A tryptophan set among the leucines and valines of a helix marks this site on a Fido domain-containing protein from the Terrabacteria group. Beside it run a short strand and loops bearing acidic side chains. The binder is a nanobody, numbered sequentially along its chain. All structures and outcomes here come from computation, not from experiment.

Target sequence: MRYLRLEDLLTLADDLGVPHIRDLGLLDSAAHRPQSSLFGRDAYPSLFEKAAVLLESIVRNHPLVDGNERLGWLSAVVFLGLNAVALDAPDDAAYDLVIGVATGSASGAESARMLEEWSRPSEASRAGR

Starting nanobody: QVQLVESGGGLVQAGGSLRLSCAASGRTFSTLYMGWFRQAPGKEREFVAAIFLYGGSTYYADSVKGRFTISRDNAKNTVYLQMNSLKPEDTAVYYCAALTLLRISVTRPSGYSYWGQGTQVTVSS

Predicted starting complex, target first:
């Protein structure tokens, strides 16, 4: 399992053109949430629950001055991609999910389910020998 | 703005090989995936392969698995498609494409914001 570090989130924010940090502690907390444990167990056992909590932590807690929705979504996509999962979301479905997370109308469980529904695992080509 | 330039197309006999290249320039650091699509006359543009630029994970259409390999050269901002065991059915214009944040649909054309001009691949029987 590959996780995004604080440095990775800072780089992604800079790439998006939204480098102004409102609260570095909230950004650091978001980077660590996917690895959280509860009573000695992984609090977010599935890859998609981890991606959903990363998305939610950034979108709702507003670690940036501006661009929290964009960073949250980008971070979730990059996290899944680093773990060999691509997404095939229908046209506006990803936008609707991010808005639902921002407004509180999409739960973390719903977010994880939608990400899993859109998921496509990586597959190496069998190159000729 | 991202500019994509394909090269490497041509005429080849069935069973042969070709290697396509796609050089990317401009603001490439916000690009998440680069992919190859193809379009035969009278058909819709279809997914061929994609590569995740941050981690190198690869994705293929079922019709090309085991025959085509997508790869990248990070230093040159260039993506390659090695096409082996070519069939007449592979005849198409091949397009390089770049996917950014706005729509995440790695296997569909609608997910890609930037496109190259296309390069013709013709496989004779």
């Amino acid at each position: 399992m590959r996780y995004l570090r604080l440095e990775d989130l800072l780089t992604l924010a800079d790439d998006l053109g939204v480098p102004h940090i409102r609260d570095l502690g909230l950004l650091d907390s978001a980077a660590h949430r996917p690895q959280s444990s509860l009573f000695g167990r992984d609090a977010y056992p599935s890859l998609f629950e981890k991606a959903a909590v990363l998305l939610e932590s950034i979108v709702r807690n507003h670690p940036l001055v501006d661009g929290n929705e964009r960073l949250g979504w980008l971070s979730a996509v990059v996290f899944l991609g680093l773990n060999a999962v691509a997404l095939d979301a229908p046209d506006d479905a990803a936008y609707d999910l991010v808005i639902g997370v921002a407004t509180g109308s999409a739960s973390g469980a719903e977010s994880a389910r939608m990400l899993e529904e859109w998921s496509r695992p990586s597959e190496a080509s069998r190159a000729g020998r | 703005q991202v500019q994509l330039v394909e090269s490497g197309g041509g005429l080849v006999q069935a069973g042969g090989s070709l290697r396509l290249s796609c050089a990317a320039s401009g603001r490439t650091f916000s690009t998440l995936y680069m992919g190859w699509f193809r379009q035969a006359p009278g058909k819709e543009r279809e997914f061929v392969a994609a590569i995740f630029l941050y981690g190198g994970s690869t994705y293929y259409a079922d019709s090309v698995k085991g025959r085509f390999t997508i790869s990248r050269d990070n230093a040159k901002n260039t993506v390659y498609l090695q096409m082996n065991s070519l069939k007449p059915e592979d005849t198409a214009v091949y397009y390089c494409a770049a996917l950014t944040l706005l729509r995440i649909s790695v296997t569909r054309p609608s997910g890609y914001s930037y496109w190259g001009q296309g390069t013709q691949v013709t496989v004779s029987s």

At the start, the binder's CDR1 and CDR2 lie against the target's helices, CDR2 and the neighbouring framework follow the target's tail, and CDR3 reaches W73 and pairs with the backbone of target L87 and A89. Every substitution is in the binder, and each design is compared with its parent, the best design so far.

Does F52N+S113D weaken the interaction between binder and target? Yes, it is predicted to weaken it greatly, and no reliable complex emerges. F52 in CDR2 covers target V78, G81 and L82, a nonpolar patch that suits asparagine poorly. S113 in CDR3 has no lasting contact, so losing the ring is the likelier cause, though the pair cannot be separated.

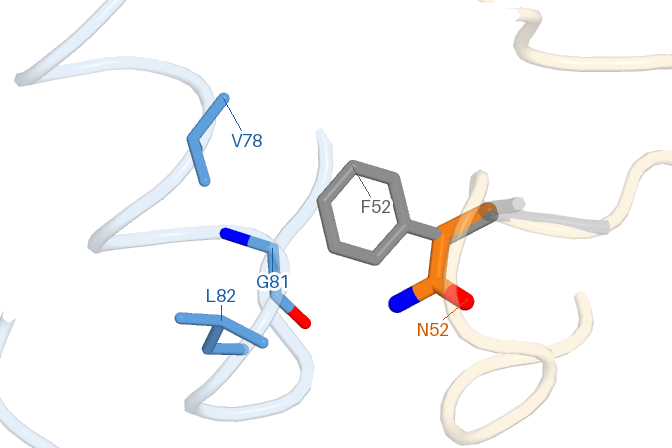
F52N on the parent's pose beside target V78, G81 and L82, with the old side chain gray, the new one orange and target residues blue. Only one of the repeated predictions is pictured each time, with dashes for its possible hydrogen bonds; some don't hold up in repeat predictions, and the text doesn't count them.

Is Y59L+T107L tolerated without loss of affinity? Yes, predicted affinity is about unchanged, and the parent stays. At CDR2 position 59, leucine still touches target A86 and S122 but gives up P121 and the hydrogen bond to the A86 backbone. At CDR3 position 107, leucine loses threonine's side-chain bond to target D88 but keeps the backbone bond and the packing on D88 and R120. New contacts, including a salt bridge from binder R108 to target D88, may offset the losses.

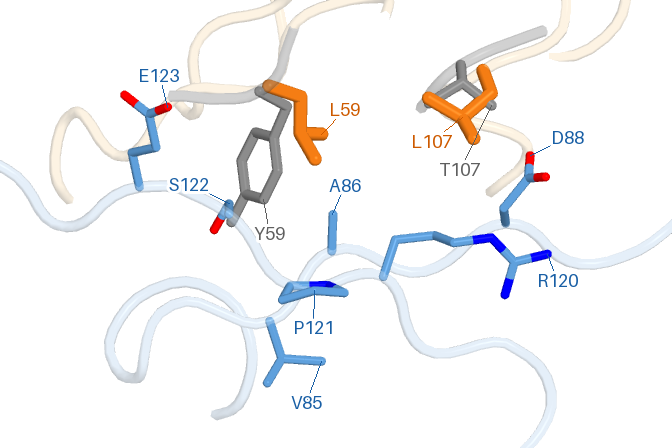
Y59L+T107L with target A86, D88, R120, P121 and S122.

How does S57K alter the interaction? The predicted interaction is sharply diminished, with no dependable binding mode. S57 in CDR2 hydrogen-bonds to the backbone of target G81 and rests on A84. So close an approach probably leaves little room for a long, charged side chain.

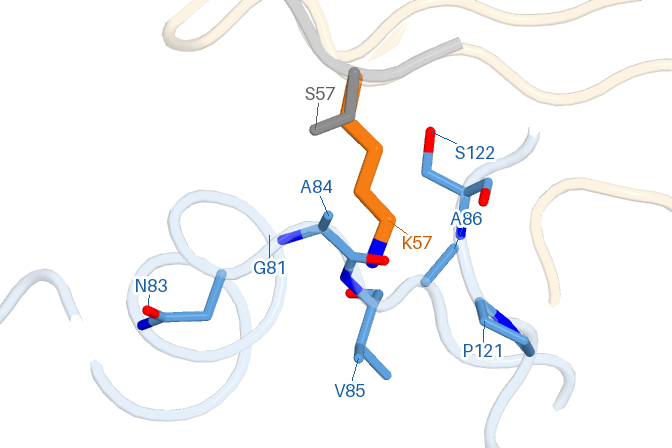
S57K on the parent's pose near target G81 and A84.

Does Y33D leave binding intact? No, predicted binding is severely impaired, and the nanobody cannot be placed with confidence. Y33 in CDR1 lies against target A86. Aspartate presumably takes away that cover and sets a charge beside a methyl group that cannot compensate it.

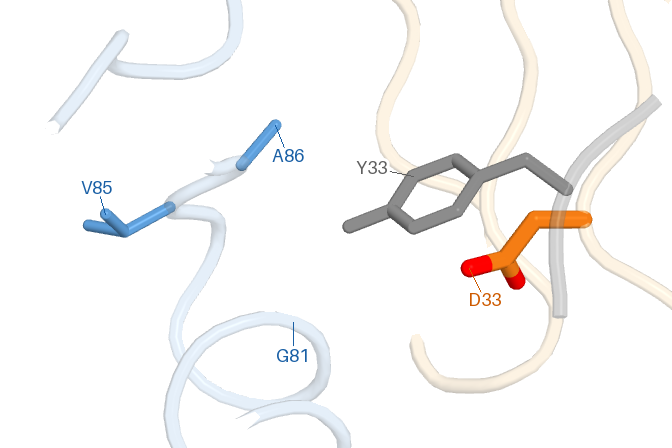
Y33D on the parent's pose near target G81, V85 and A86.

Does Y59D+R103Y weaken the interaction? Yes, markedly in the prediction, which yields no trustworthy complex. Aspartate is ill suited to replace Y59's packing on target A86, P121 and S122. R103 in CDR3 only grazes target D91 and D92, but tyrosine removes a positive charge near those acids, so either change could contribute.

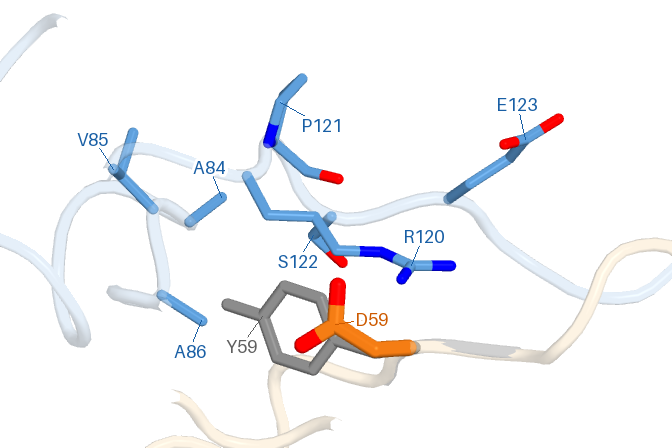
Y59D on the parent's pose near target A86, P121 and S122.

Is I104A tolerated without loss of affinity? No, much predicted affinity is lost, along with any clear pose. I104 in CDR3 nestles against target W73, V77 and L87 while its backbone pairs with A89. Alanine could still make that backbone bond, which suggests that side-chain bulk matters here.

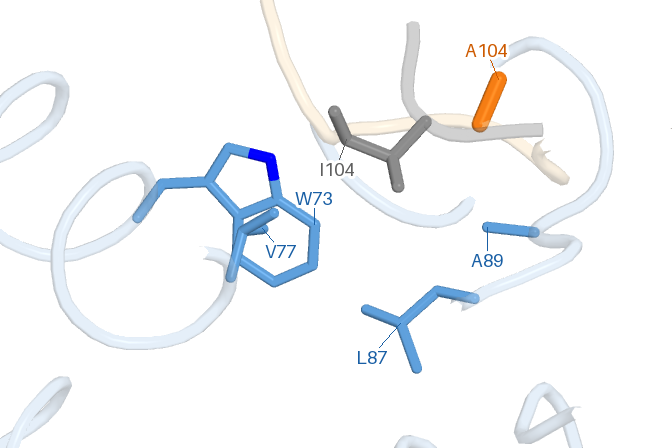
I104A on the parent's pose among target W73, V77, L87 and A89.

How does F52L+R103H alter the interaction? It is greatly diminished in the model, and the pose becomes uncertain. Leucine stays hydrophobic but may not cover target V78, G81 and L82 as a flat ring does. Histidine also removes most of the positive charge near target D91 and D92, so the cause remains open.

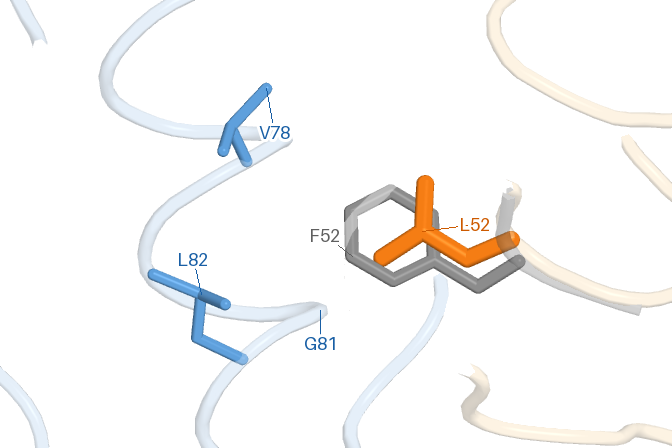
F52L beside target V78, G81 and L82.

Does F52D+Y54S leave binding intact? No, the predicted damage is large, and no convincing complex forms. Aspartate brings a charge to the nonpolar patch under F52. Serine, also in CDR2, is probably too short to reproduce Y54's packing on target L12 and hydrogen bond to D15.

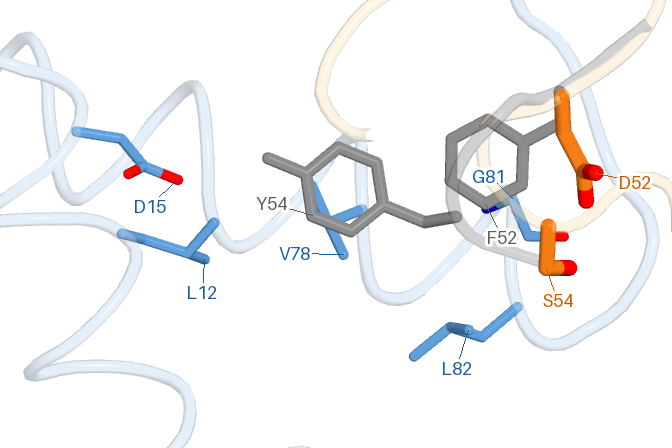
F52D+Y54S on the parent's pose with target L12, D15, V78, G81 and L82.

Does T107R weaken the interaction? Yes, a steep decline is predicted, with no settled pose. T107 bonds to target D88 and lies against R120. Arginine might seem a good partner for D88, but its length and its charge so near R120 may outweigh that. Neutral leucine was accommodated here alongside Y59L.

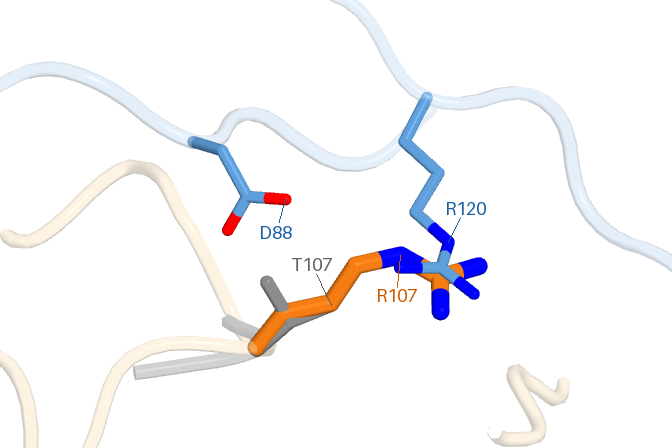
T107R on the parent's pose beside target D88 and R120.

Is F29L tolerated without loss of affinity? Yes, and predicted affinity even improves, making this design the new parent. Both phenylalanine and leucine at this CDR1 position rest against target D15. The ring appears dispensable, but the contacts do not explain the gain.

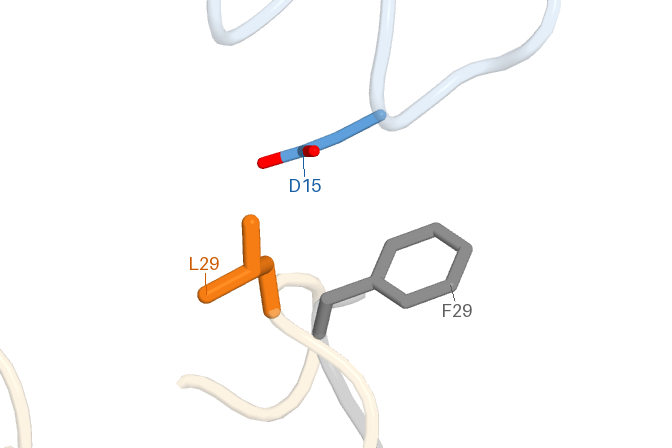
F29L beside target D15.

How does Y59M alter the interaction? The computed interaction falls off steeply, leaving no reliable pose. In this parent, Y59 bonds to the backbone of target A86 and packs along A86, R120, P121 and S122. Methionine has neither ring nor hydroxyl. Yet leucine lacks both too and was tolerated with T107L, so shape or context probably also counts.

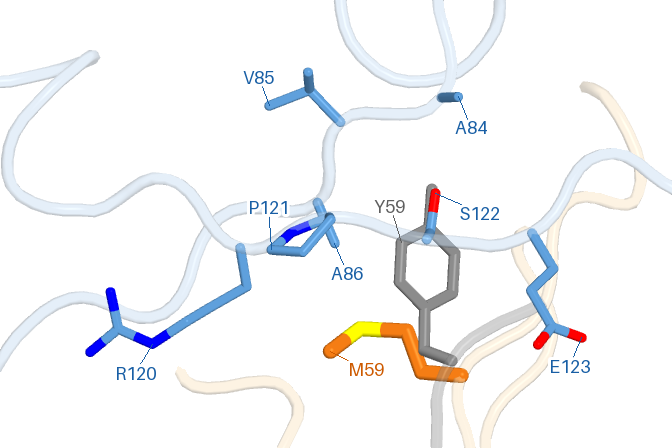
Y59M with target A86, R120, P121 and S122.

Does R103P+S105E leave binding intact? No, binding is predicted to suffer badly, and the complex is poorly defined. R103 now touches target D91, while S105 brushes L87, D88 and A89. Proline could distort CDR3, and glutamate could be repelled by D88. Together they make the loop less positive where it faces acids.

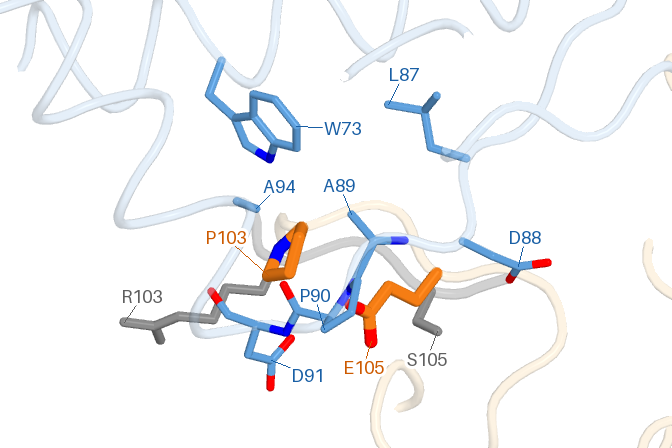
R103P+S105E on the parent's pose near target L87, D88, A89 and D91.

Does R108S weaken the interaction? Yes, it weakens the predicted interaction. R108 in CDR3 only skims target D88, A89 and P90, and serine makes no lasting contact. A new bond from binder S30 to the backbone of target D15 does not make up the difference. Arginine may help through longer-range attraction to the acidic loop.

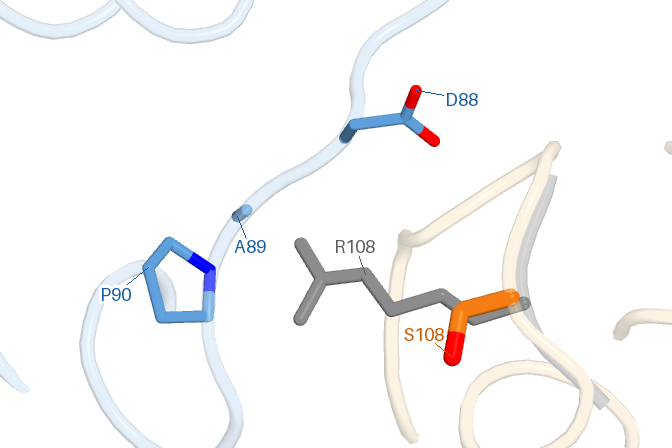
R108S near target D88, A89 and P90.

Is S57D tolerated without loss of affinity? No, some predicted affinity is lost. In this parent, serine lightly touches target G81, A84 and S122, whereas aspartate packs on the last two and forms a salt bridge with R129. Binder R103 gains a bridge to target D92, but binder L29 leaves target D15. As with lysine, a larger, charged residue may fit poorly, and new salt bridges do not guarantee a gain.

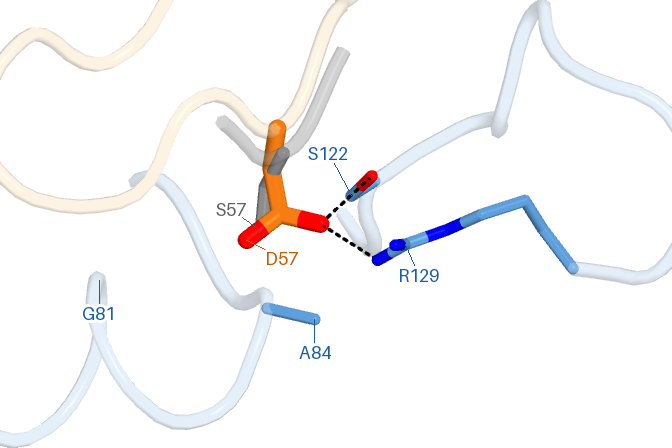
S57D with target G81, A84, S122 and R129.

How does L29E+Y59S alter the interaction? It is heavily diminished in the prediction. Glutamate still touches target D15, placing like charges together. Serine loses tyrosine's bond to target A86 and most of its packing, and binder T58 and K65 lose contacts with target S122 and E123. Binder R103 gains a salt bridge to target D92, but either substitution could outweigh it.

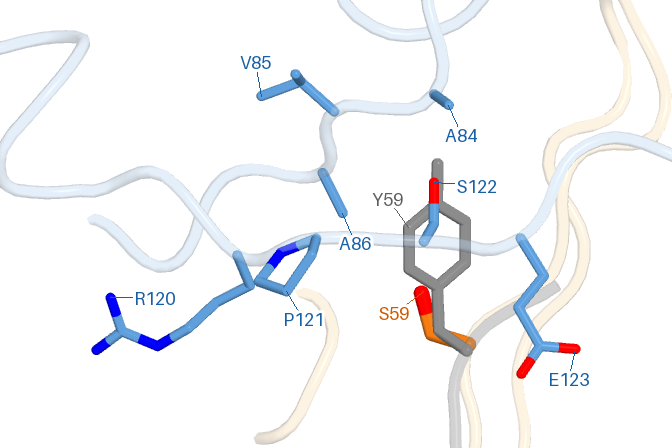
Y59S with target A86, R120, P121, S122 and E123.

Does Y33H+S57D leave binding intact? No, it is expected to impair binding severely, and no credible pose remains. S57D alone costs less and keeps a pose, which suggests that the smaller, more polar histidine is a poor stand-in for tyrosine against target A86.

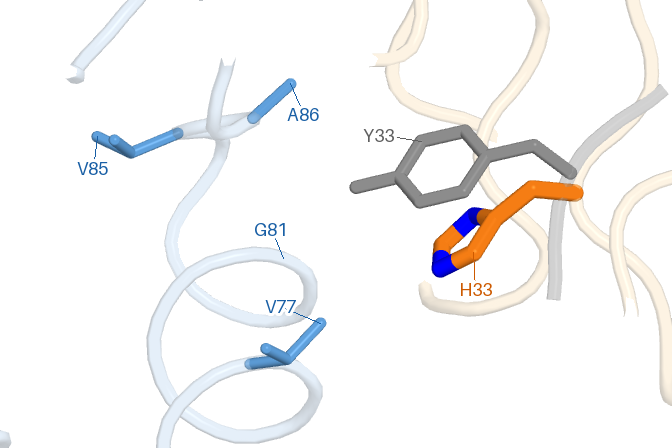
Y33H on the parent's pose near target V77, G81, V85 and A86.

Does S57K+V106E weaken the interaction? Yes, the predicted loss is large, with the nanobody's placement uncertain. V106 in CDR3 packs on target A86, and its backbone bonds to L87 and D88. Glutamate would put a charge on that nonpolar contact, close to D88. However, S57K was already very damaging in the starting design, so the cost of V106E is unknown.

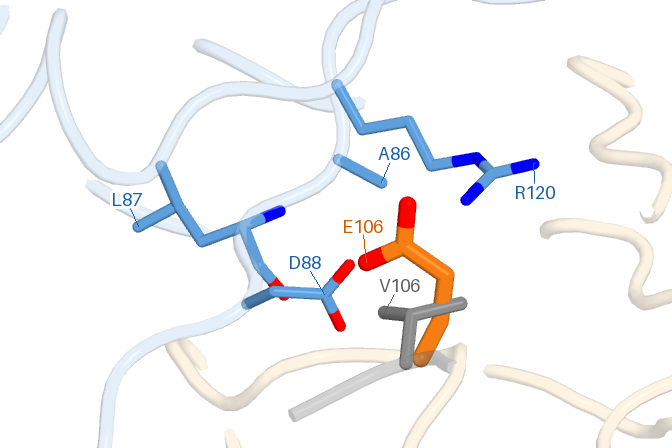
V106E on the parent's pose near target A86, L87, D88 and R120.

Is L29R+I104Y tolerated without loss of affinity? Yes, and predicted affinity improves greatly, so both substitutions are kept. Arginine turns simple packing on target D15 into a salt bridge. Tyrosine retains target W73 and the backbone pairing with A89, and trades V77 and L87 for packing on A89, D91 and A94. Binder L101 also gains contact with target D15 and L16. Complementary charge and a broad ring are both plausible reasons, but neither is tested alone.

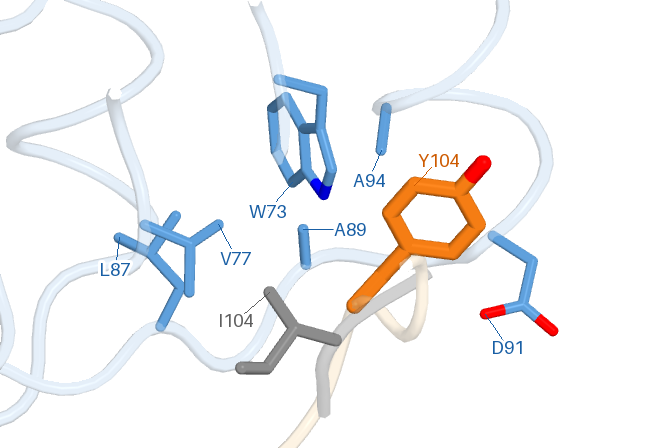
I104Y among target W73, V77, L87, A89, D91 and A94.

This design is the best overall. It differs from the start by F29R+I104Y and is predicted to bind much better, with a confidently modelled interface.

Final nanobody: QVQLVESGGGLVQAGGSLRLSCAASGRTRSTLYMGWFRQAPGKEREFVAAIFLYGGSTYYADSVKGRFTISRDNAKNTVYLQMNSLKPEDTAVYYCAALTLLRYSVTRPSGYSYWGQGTQVTVSS

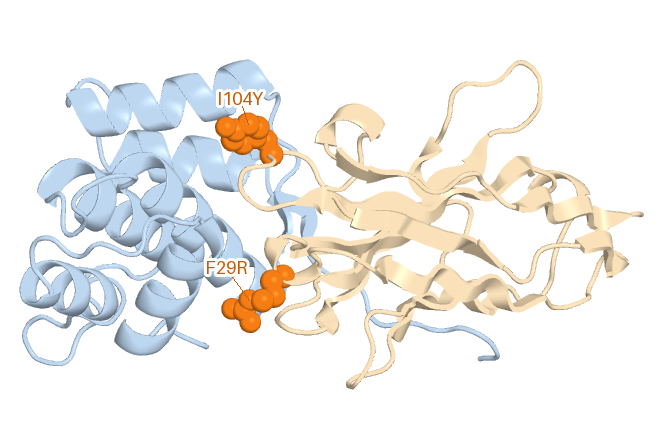
The final complex, with the target pale blue, the binder pale orange and the side chains at binder positions 29 and 104 as orange spheres.

For this target, the predictions favor a bulky side chain at binder position 104 against target W73, and do best with tyrosine there combined with arginine at 29 facing target D15. They favor keeping binder F52 over target V78, G81 and L82, although it is only ever changed in pairs, and binder Y33 and Y59 around target A86. Binder position 57 does best as a small, neutral serine. CDR3 should keep its backbone pairing with target L87 and A89, a neutral residue at 107, and arginine at 108, and perhaps 103, near the target's acidic loop. The predictions disfavor shrinking 104, placing charges at 33 or 57, and setting arginine beside target R120. Less certainly, they also disfavor adding acids next to target D15 or D88.